Client: A tryptophan sits in a loop at this site, on a transcriptional repressor from a Candidatus Saccharibacteria bacterium. How does my 65-residue minibinder meet it?

Target: MNAQKTFEHTLAKHHQSHTRTRQQVFDALAHHANLSMRELTRRCSNVDRASVYRSVKLFEQLGIIVRIPHGWKYRLELGEAFHEHHHHATCDTCGASIALPEDSTLEDRLQELASRRHFRLTSHQIELHGQCQNCQNN

Starting binder: SLSKDELKRRVKAAFEQIIEDYKAYMRRRRAAAGGDGGALAAIDRITQDVVIFLEILMYDTLDDL

The predicted pose of the binder on its target:
């Protein structure tokens, strides 16, 4: 189950409405790890600070957000079950799993391709297979 | 003299004490309400909102130090 579906399921499971504010808070943390409350609020269009705070408090209670201490303040991340997949490449020879860098351009391109066919893309999964550097040298 | 880090630590601790005192006060109000579900929900909603505002004020104050 992808991150967006997990988010929607968690809200429904706990009888919570899927609101624009809640979606904006989730999206901001899905695209930008390790945000302060100020940075999160800035990324939520036309949402007041108290509403963002209330959503964060709810999401902490539901496990959607975790609060990470950072100096005298804190930073926010999605809980582990709510991360989009980092795409991983698996070595067919040794079984090593290599985490690929996140790339918002790739995500935008997938949305664009689906849009060309008038398809609303809600999730995707990519499997990558090949050889790691060590196995290439053998 | 008092360093900025020590000042921030003391200010944060003062706010955290205020928040805990407020929560303790609201727990007493909740206990006094008995089993009235409407009163309990109202107390819980007010408590959350006030704690949120106090936390916002705390971090804004710390940022300005």
């Amino acid at each position: 189950m992808n991150a967006q579906k997990t988010f929607e399921h968690t809200l429904a499971k706990h009888h919570q409405s899927h609101t624009r504010t809640r979606q904006q808070v989730f999206d901001a943390l899905a695209h930008h790890a390790n945000l302060s409350m100020r940075e999160l609020t800035r990324r939520c269009s036309n949402v007041d600070r108290a509403s963002v705070y209330r959503s964060v408090k709810l999401f902490e209670q539901l496990g959607i957000i975790v609060r990470i201490p950072h100096g005298w303040k804190y930073r926010l991340e999605l809980g582990e079950a709510f991360h989009e997949h980092h795409h991983h490449a698996t070595c067919d020879t040794c079984g090593a799993s290599i985490a690929l860098p996140e790339d918002s351009t790739l995500e935008d391109r997938l949305q664009e391709l689906a849009s060309r066919r008038h398809f609303r893309l809600t999730s995707h999964q990519i499997e990558l297979h090949g050889q790691c550097q060590n196995c290439q040298n053998n | 003299s008092l360093s900025k880090d020590e000042l921030k630590r003391r200010v944060k601790a003062a706010f955290e004490q205020i928040i805990e005192d407020y929560k303790a006060y609201m727990r007493r109000r909740r206990a006094a309400a008995g089993g009235d579900g409407g009163a309990l929900a109202a107390i819980d909603r007010i408590t959350q909102d006030v704690v949120i505002f106090l936390e916002i004020l705390m971090y804004d104050t710390l940022d300005d130090l």

Consultant: That is target Trp72, which both binder helices touch. The second helix also lies across target Tyr53 and faces the target's positively charged Arg38, Arg49, Arg54, Lys57 and Lys73. Every structure and binding effect here is a computed estimate, not a measurement.

Client: Binder Glu55 forms a salt bridge with target Lys57. What does Glu55 to Tyr do?

Consultant: Computed binding goes down, and the binder has no reliable placement. A neutral ring probably cannot replace the charge pairing.

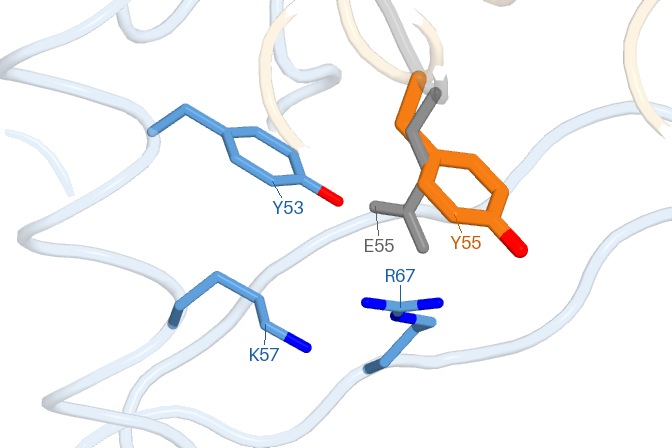
Glu55 to Tyr near target Tyr53 and Lys57, with the old side chain gray, the new one orange and target residues blue. The close-ups each come from a single predicted structure, whose polar contacts are dashed; some don't hold up in repeat predictions, and the text doesn't count them.

Client: What about Lys8 to Leu, Tyr59 to Pro and Asp60 to Glu? Lys8 touches target Trp72, Tyr59 rests against target Trp72, Lys73 and Tyr74, and Asp60 pairs with target Arg38 and Arg49.

Consultant: This mutant scores below the start, with its position uncertain. Proline may disrupt the helix, though no swap is isolated.

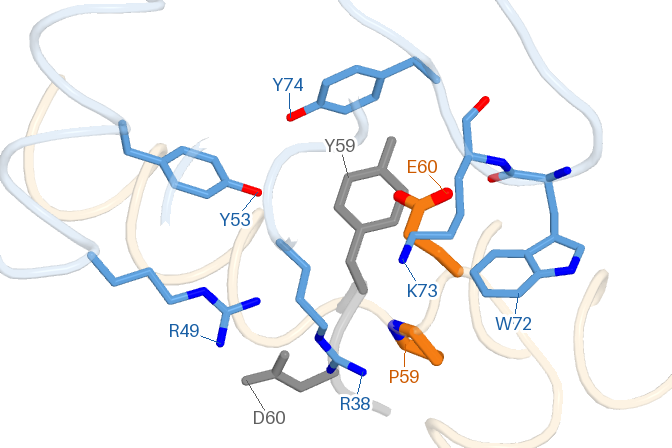
Asp60 to Glu and Tyr59 to Pro, overlaid on the earlier pose near target Arg38, Arg49 and Trp72.

Client: And Lys12 to Ile, Glu55 to Tyr and Ile56 to Val? The originals respectively graze target Trp72, pair with target Lys57 and lean on target Tyr53.

Consultant: The set is expected to hurt. No dependable complex emerges, and Tyr55, unfavorable alone, may be enough to explain that.

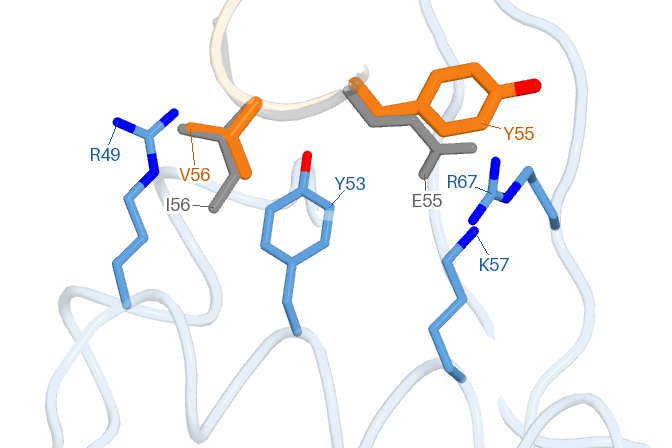
Ile56 to Val and Glu55 to Tyr, overlaid on the earlier pose near target Tyr53 and Lys57.

Client: Take Lys8 to Ser, Ile56 to Phe and Leu62 to Met. Lys8 contacts target Trp72, Leu62 just brushes it, and Ile56 meets target Tyr53.

Consultant: Computed binding falls. The new contacts are uncertain, but phenylalanine may fit poorly where isoleucine sits.

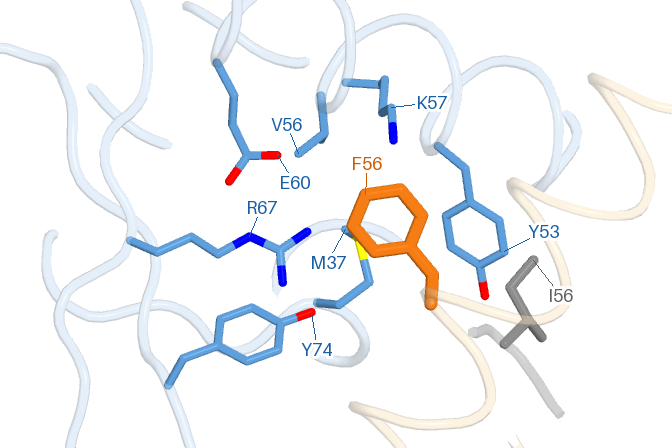
Ile56 to Phe near target Met37, Tyr53 and Tyr74.

Client: How about Lys12 to Met, Gln48 to Tyr and Ile56 to Glu? Lys12 skims target Trp72, Gln48 skims target Lys57, and Ile56 lies against target Tyr53.

Consultant: That scores below the start and yields no trustworthy arrangement. Putting a charge in a nonpolar contact could contribute.

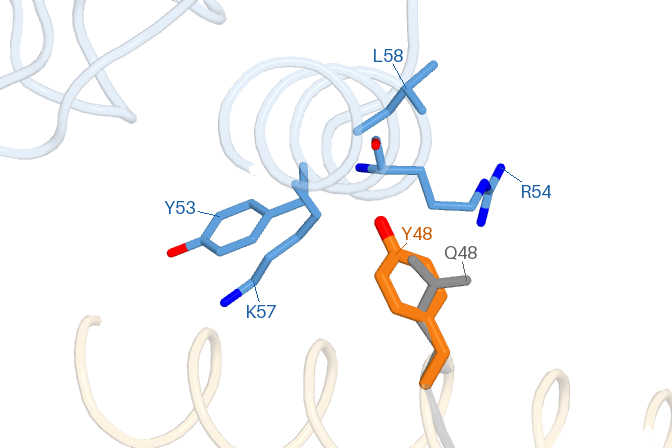
Gln48 to Tyr, overlaid on the earlier pose near target Arg54 and Lys57.

Client: Consider Lys8 to Gln, Ile56 to Val and Asp60 to Val. Their target partners are, in turn, Trp72, Tyr53, and both Arg38 and Arg49.

Consultant: These swaps are expected to hurt. The binder's placement is unclear, perhaps partly because valine cannot keep Asp60's salt bridges.

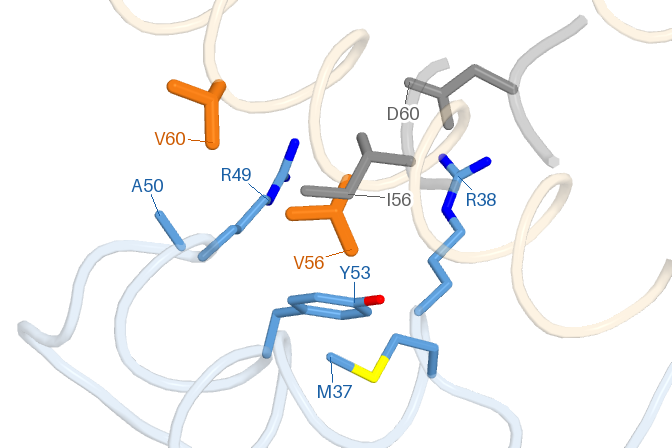
Ile56 to Val and Asp60 to Val near target Arg38, Arg49 and Tyr53.

Client: What of Glu16 to Asp, Ala32 to Arg and Ile52 to Ala? Only Ile52 has steady contacts, with target Tyr53, Arg54 and Lys57.

Consultant: Computed binding drops, and the geometry is unresolved. Losing isoleucine's bulk is the likeliest cause, though the other swaps could matter.

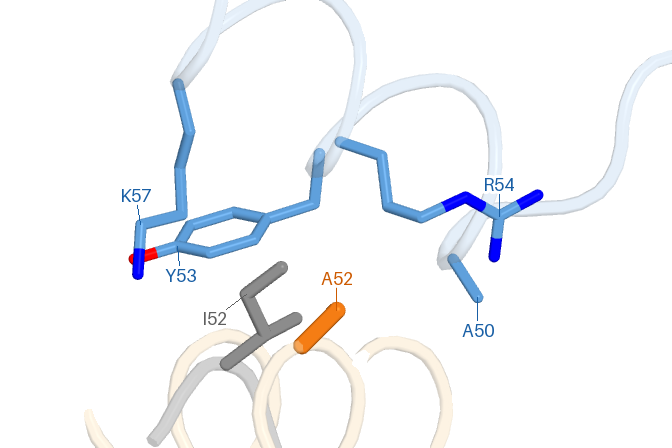
Ile52 to Ala near target Tyr53, Arg54 and Lys57.

Client: And Phe53 to Leu, Glu55 to Asp and Tyr59 to Trp? Binder Phe53 has no steady target partner, Glu55 pairs with target Lys57, and Tyr59 touches target Trp72 through Tyr74.

Consultant: It scores below the start, which remains the best design so far. Without a credible pose, blaming the shorter acid or the larger ring is guesswork.

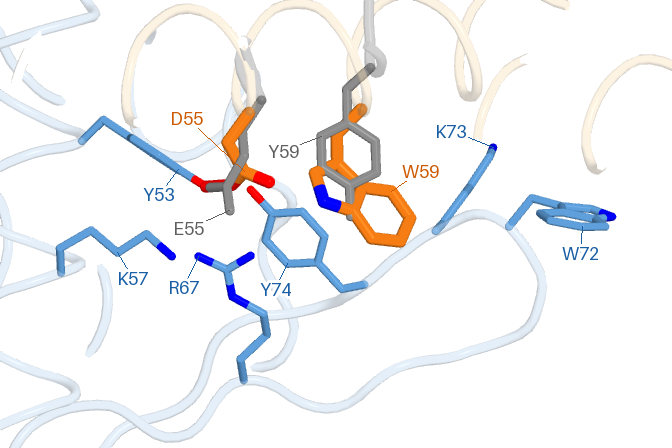
Tyr59 to Trp and Glu55 to Asp near target Lys57, Trp72 and Tyr74.

Client: What about Tyr59 to Asp alone, replacing that ring against target Trp72, Lys73 and Tyr74?

Consultant: Computed binding goes up sharply, making this the best design so far. Asp59 hydrogen-bonds to target Tyr53 and Tyr74 and nestles against the former. Binder Gln48, Ile52 and Glu55 gain contacts with target Arg54, Ala50 and Tyr53, respectively. A small carboxylate probably suits the tyrosine hydroxyls and lets the helix settle closer.

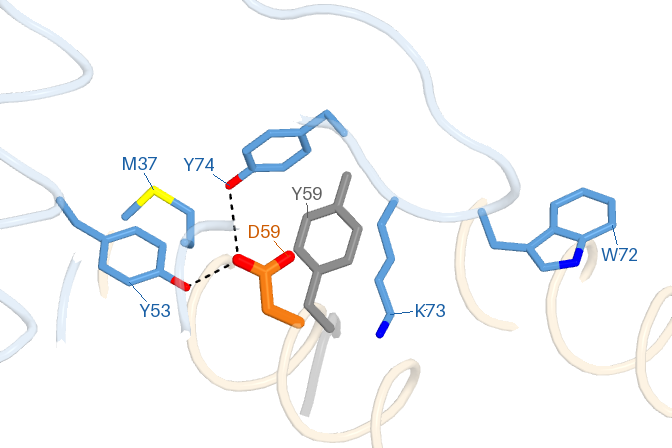
Tyr59 to Asp near target Tyr53 and Tyr74.

Client: Keeping Asp59, what does Ile52 to Ala do? Ile52 now touches target Ala50, Tyr53, Arg54 and Lys57.

Consultant: It scores far below the best design so far. Ala52 reaches only target Ala50, binder Gln48 loses target Arg54, and binder Lys23 comes near the like charge of target Lys57. A methyl group seems too small to fill this patch.

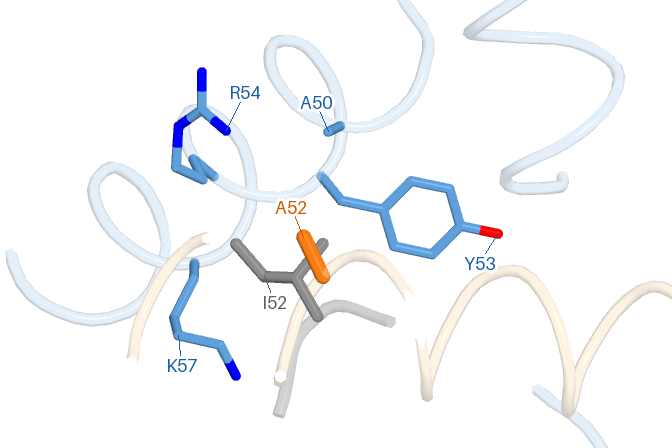
Ile52 to Ala near target Ala50, Tyr53 and Arg54.

Client: Take Lys8 to Gln, Gln48 to Asp and Asp63 to Glu. Lys8 rests on target Trp72, Gln48 on target Arg54, and Asp63 bridges target Arg38 and Lys73.

Consultant: This is expected to help greatly, and all three swaps join Asp59 in the best design so far. Gln8 stays on target Trp72, Asp48 has no steady partner, and Glu63 pairs with target Lys73 and Arg75. Binder Asp5 gains a hydrogen bond to target Trp72, while Asp59 settles against target Tyr74 and Leu62 against target Lys73. Binder Ile52 leaves target Lys57. A more negative binder may suit this positive surface, but no single swap can take the credit.

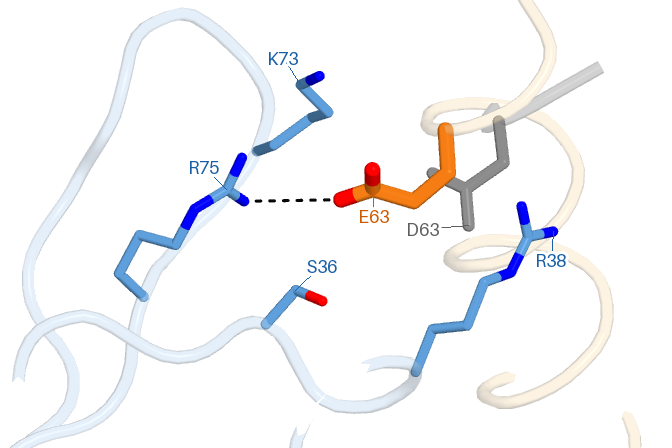
Asp63 to Glu near target Arg38, Lys73 and Arg75.

Client: From there, what about Lys23 to Glu? Lys23 makes no lasting target contact.

Consultant: Computed binding goes down steeply. Glu23 makes none either, yet binder Asp5, Leu62 and Glu63 lose their links to target Trp72, Lys73 and Arg75, respectively, and Glu63 now touches target Arg38. Local contacts don't explain this, but added negative charge is evidently not always favored.

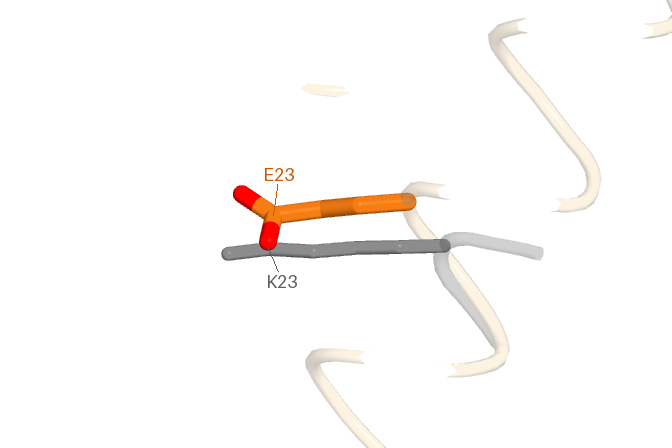
Lys23 to Glu, with no target residue close enough to draw.

Client: And Gln8 to Arg, Ile52 to Ala and Asp59 to Tyr? Gln8 touches target Trp72, Ile52 covers target Ala50, Tyr53 and Arg54, and Asp59 hydrogen-bonds to target Tyr53 and Tyr74.

Consultant: The mutant scores far below the best design so far and cannot be placed with confidence. That fits the single swaps, which favor isoleucine at 52 and aspartate at 59.

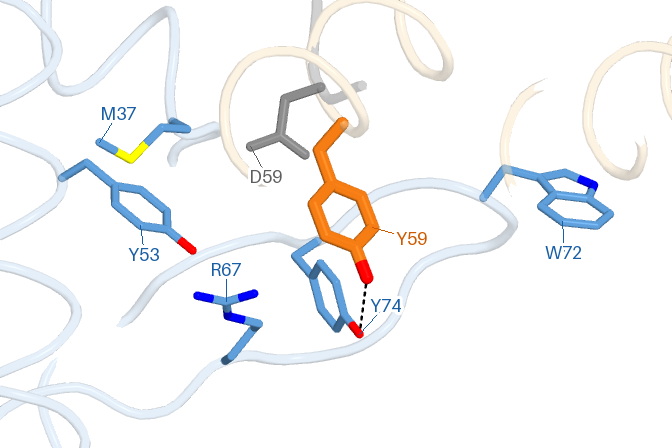
Asp59 to Tyr near target Tyr53, Trp72 and Tyr74.

Client: How about Tyr22 to Phe, Tyr25 to Lys and Glu63 to Asp? Neither tyrosine steadily touches the target, while Glu63 pairs with target Lys73 and Arg75.

Consultant: Computed binding is about unchanged, so the swaps are not kept. Phe22 and Lys25 stay out of the interface, and Asp63 bridges target Arg38 and Lys73, apparently an even trade.

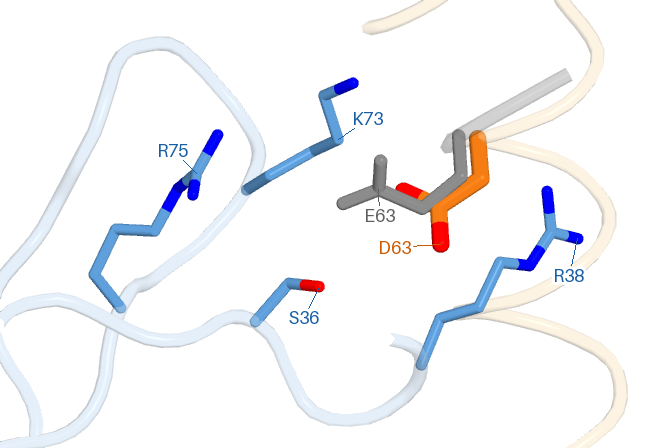
Glu63 to Asp near target Arg38, Lys73 and Arg75.

Client: Consider Asp60 to His, Leu62 to Ile and Glu63 to Gln. Asp60 pairs with target Arg38 and Arg49, Leu62 leans on target Lys73, and Glu63 bridges target Lys73 and Arg75.

Consultant: Together they are expected to hurt badly. No convincing complex forms, plausibly because the acids facing that positive cluster are gone.

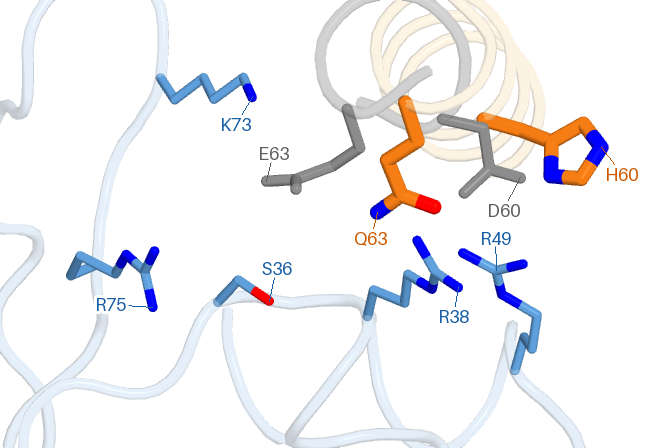
Glu63 to Gln and Asp60 to His near target Arg38, Arg49, Lys73 and Arg75.

Client: What does Glu63 to Asp do alone, shortening the acid that reaches target Lys73 and Arg75?

Consultant: It scores about level, and Glu63 stays. Asp63 again pairs with target Arg38 and Lys73, so either acid seems to serve. The earlier gain therefore probably owes more to Gln8, Asp48 or both.

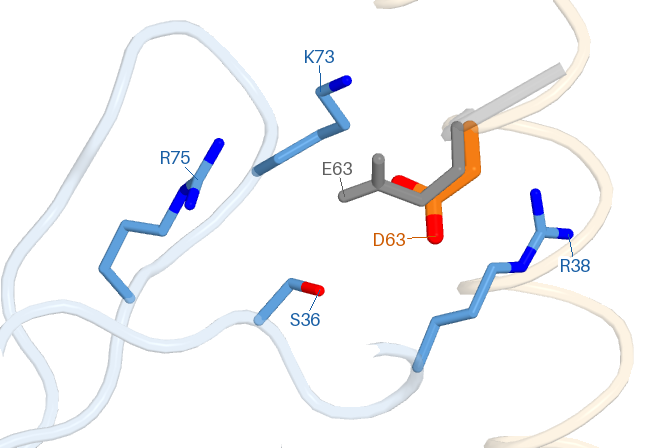
Glu63 to Asp beside target Ser36, Arg38, Lys73 and Arg75.

Client: And Glu55 to Pro, Leu62 to His and Glu63 to Pro? Glu55 contacts target Tyr53 and Lys57, Leu62 meets target Lys73, and Glu63 pairs with target Lys73 and Arg75.

Consultant: Computed binding plunges, leaving the pose in doubt. The prolines remove charges and probably distort the helix too.

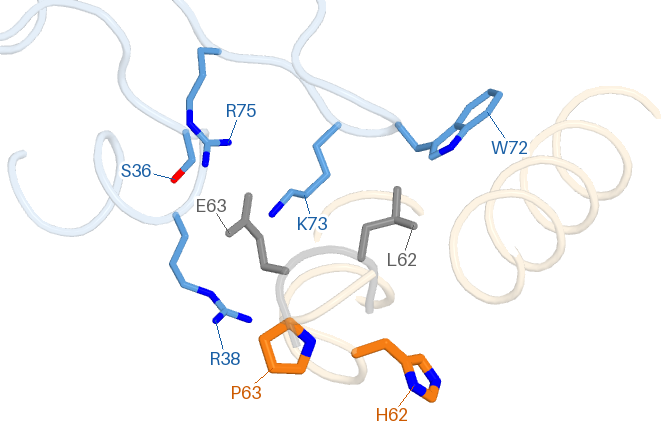
Glu63 to Pro and Leu62 to His, overlaid on the earlier pose near target Lys73 and Arg75.

Client: What about binder Phe53 to Ala? That ring has no steady target contact.

Consultant: It is expected to make little difference, and Phe53 is retained. Ala53 also lacks a target partner, which may explain the tolerance. Binder Asp48 gains a salt bridge with target Arg54, without evident benefit.

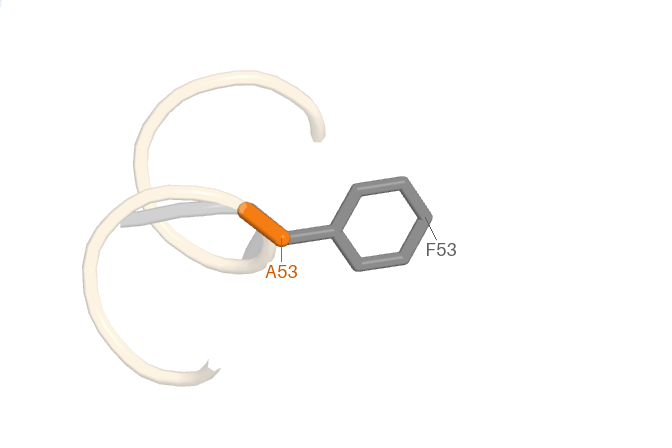
Phe53 to Ala, with no target residue near enough to show.

Client: Which design comes out best overall?

Consultant: The one carrying Lys8 to Gln, Gln48 to Asp, Tyr59 to Asp and Asp63 to Glu. It scores far above the start, and its interface is predicted with confidence.

Final binder: SLSKDELQRRVKAAFEQIIEDYKAYMRRRRAAAGGDGGALAAIDRITDDVVIFLEILMDDTLEDL

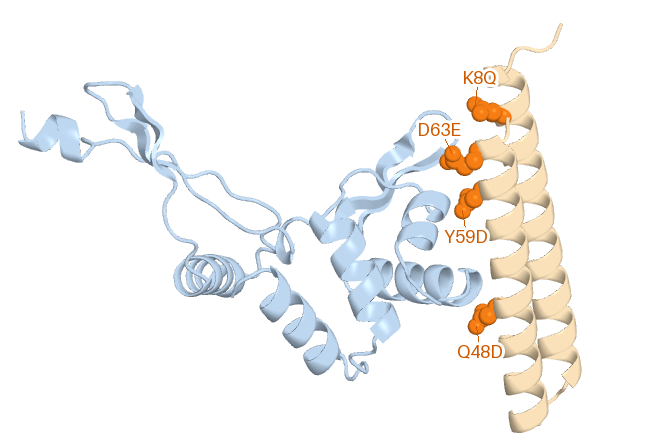
The whole final complex, with the target pale blue, the binder pale orange and side chains that differ from the start as orange spheres.

Client: So what does this target want from a binder?

Consultant: The predictions favor an unbroken helix with a nonpolar patch beside a run of acids. Binder Ile52 and Ile56 cover target Tyr53 and its neighbors, and a small hydrogen-bond acceptor, Asp59, engages target Tyr53 and Tyr74. Among the binder's other acids, Glu55 meets target Lys57, Asp60 meets target Arg38 and Arg49, and either acid at 63 meets target Lys73. Asp49 and Asp64 add bridges to target Arg54 and Arg38, respectively. On the binder's first helix, Asp5, Gln8, Arg9 and Lys12 gather around target Trp72.

Single swaps give the firmest support to Ile52, Glu55 and Asp59, and argue against alanine at 52, tyrosine at 55 or 59, and glutamate at 23, even though that position lies outside the interface. Combined swaps suggest, less certainly, avoiding prolines in the second helix and keeping the charges at 60 and 63.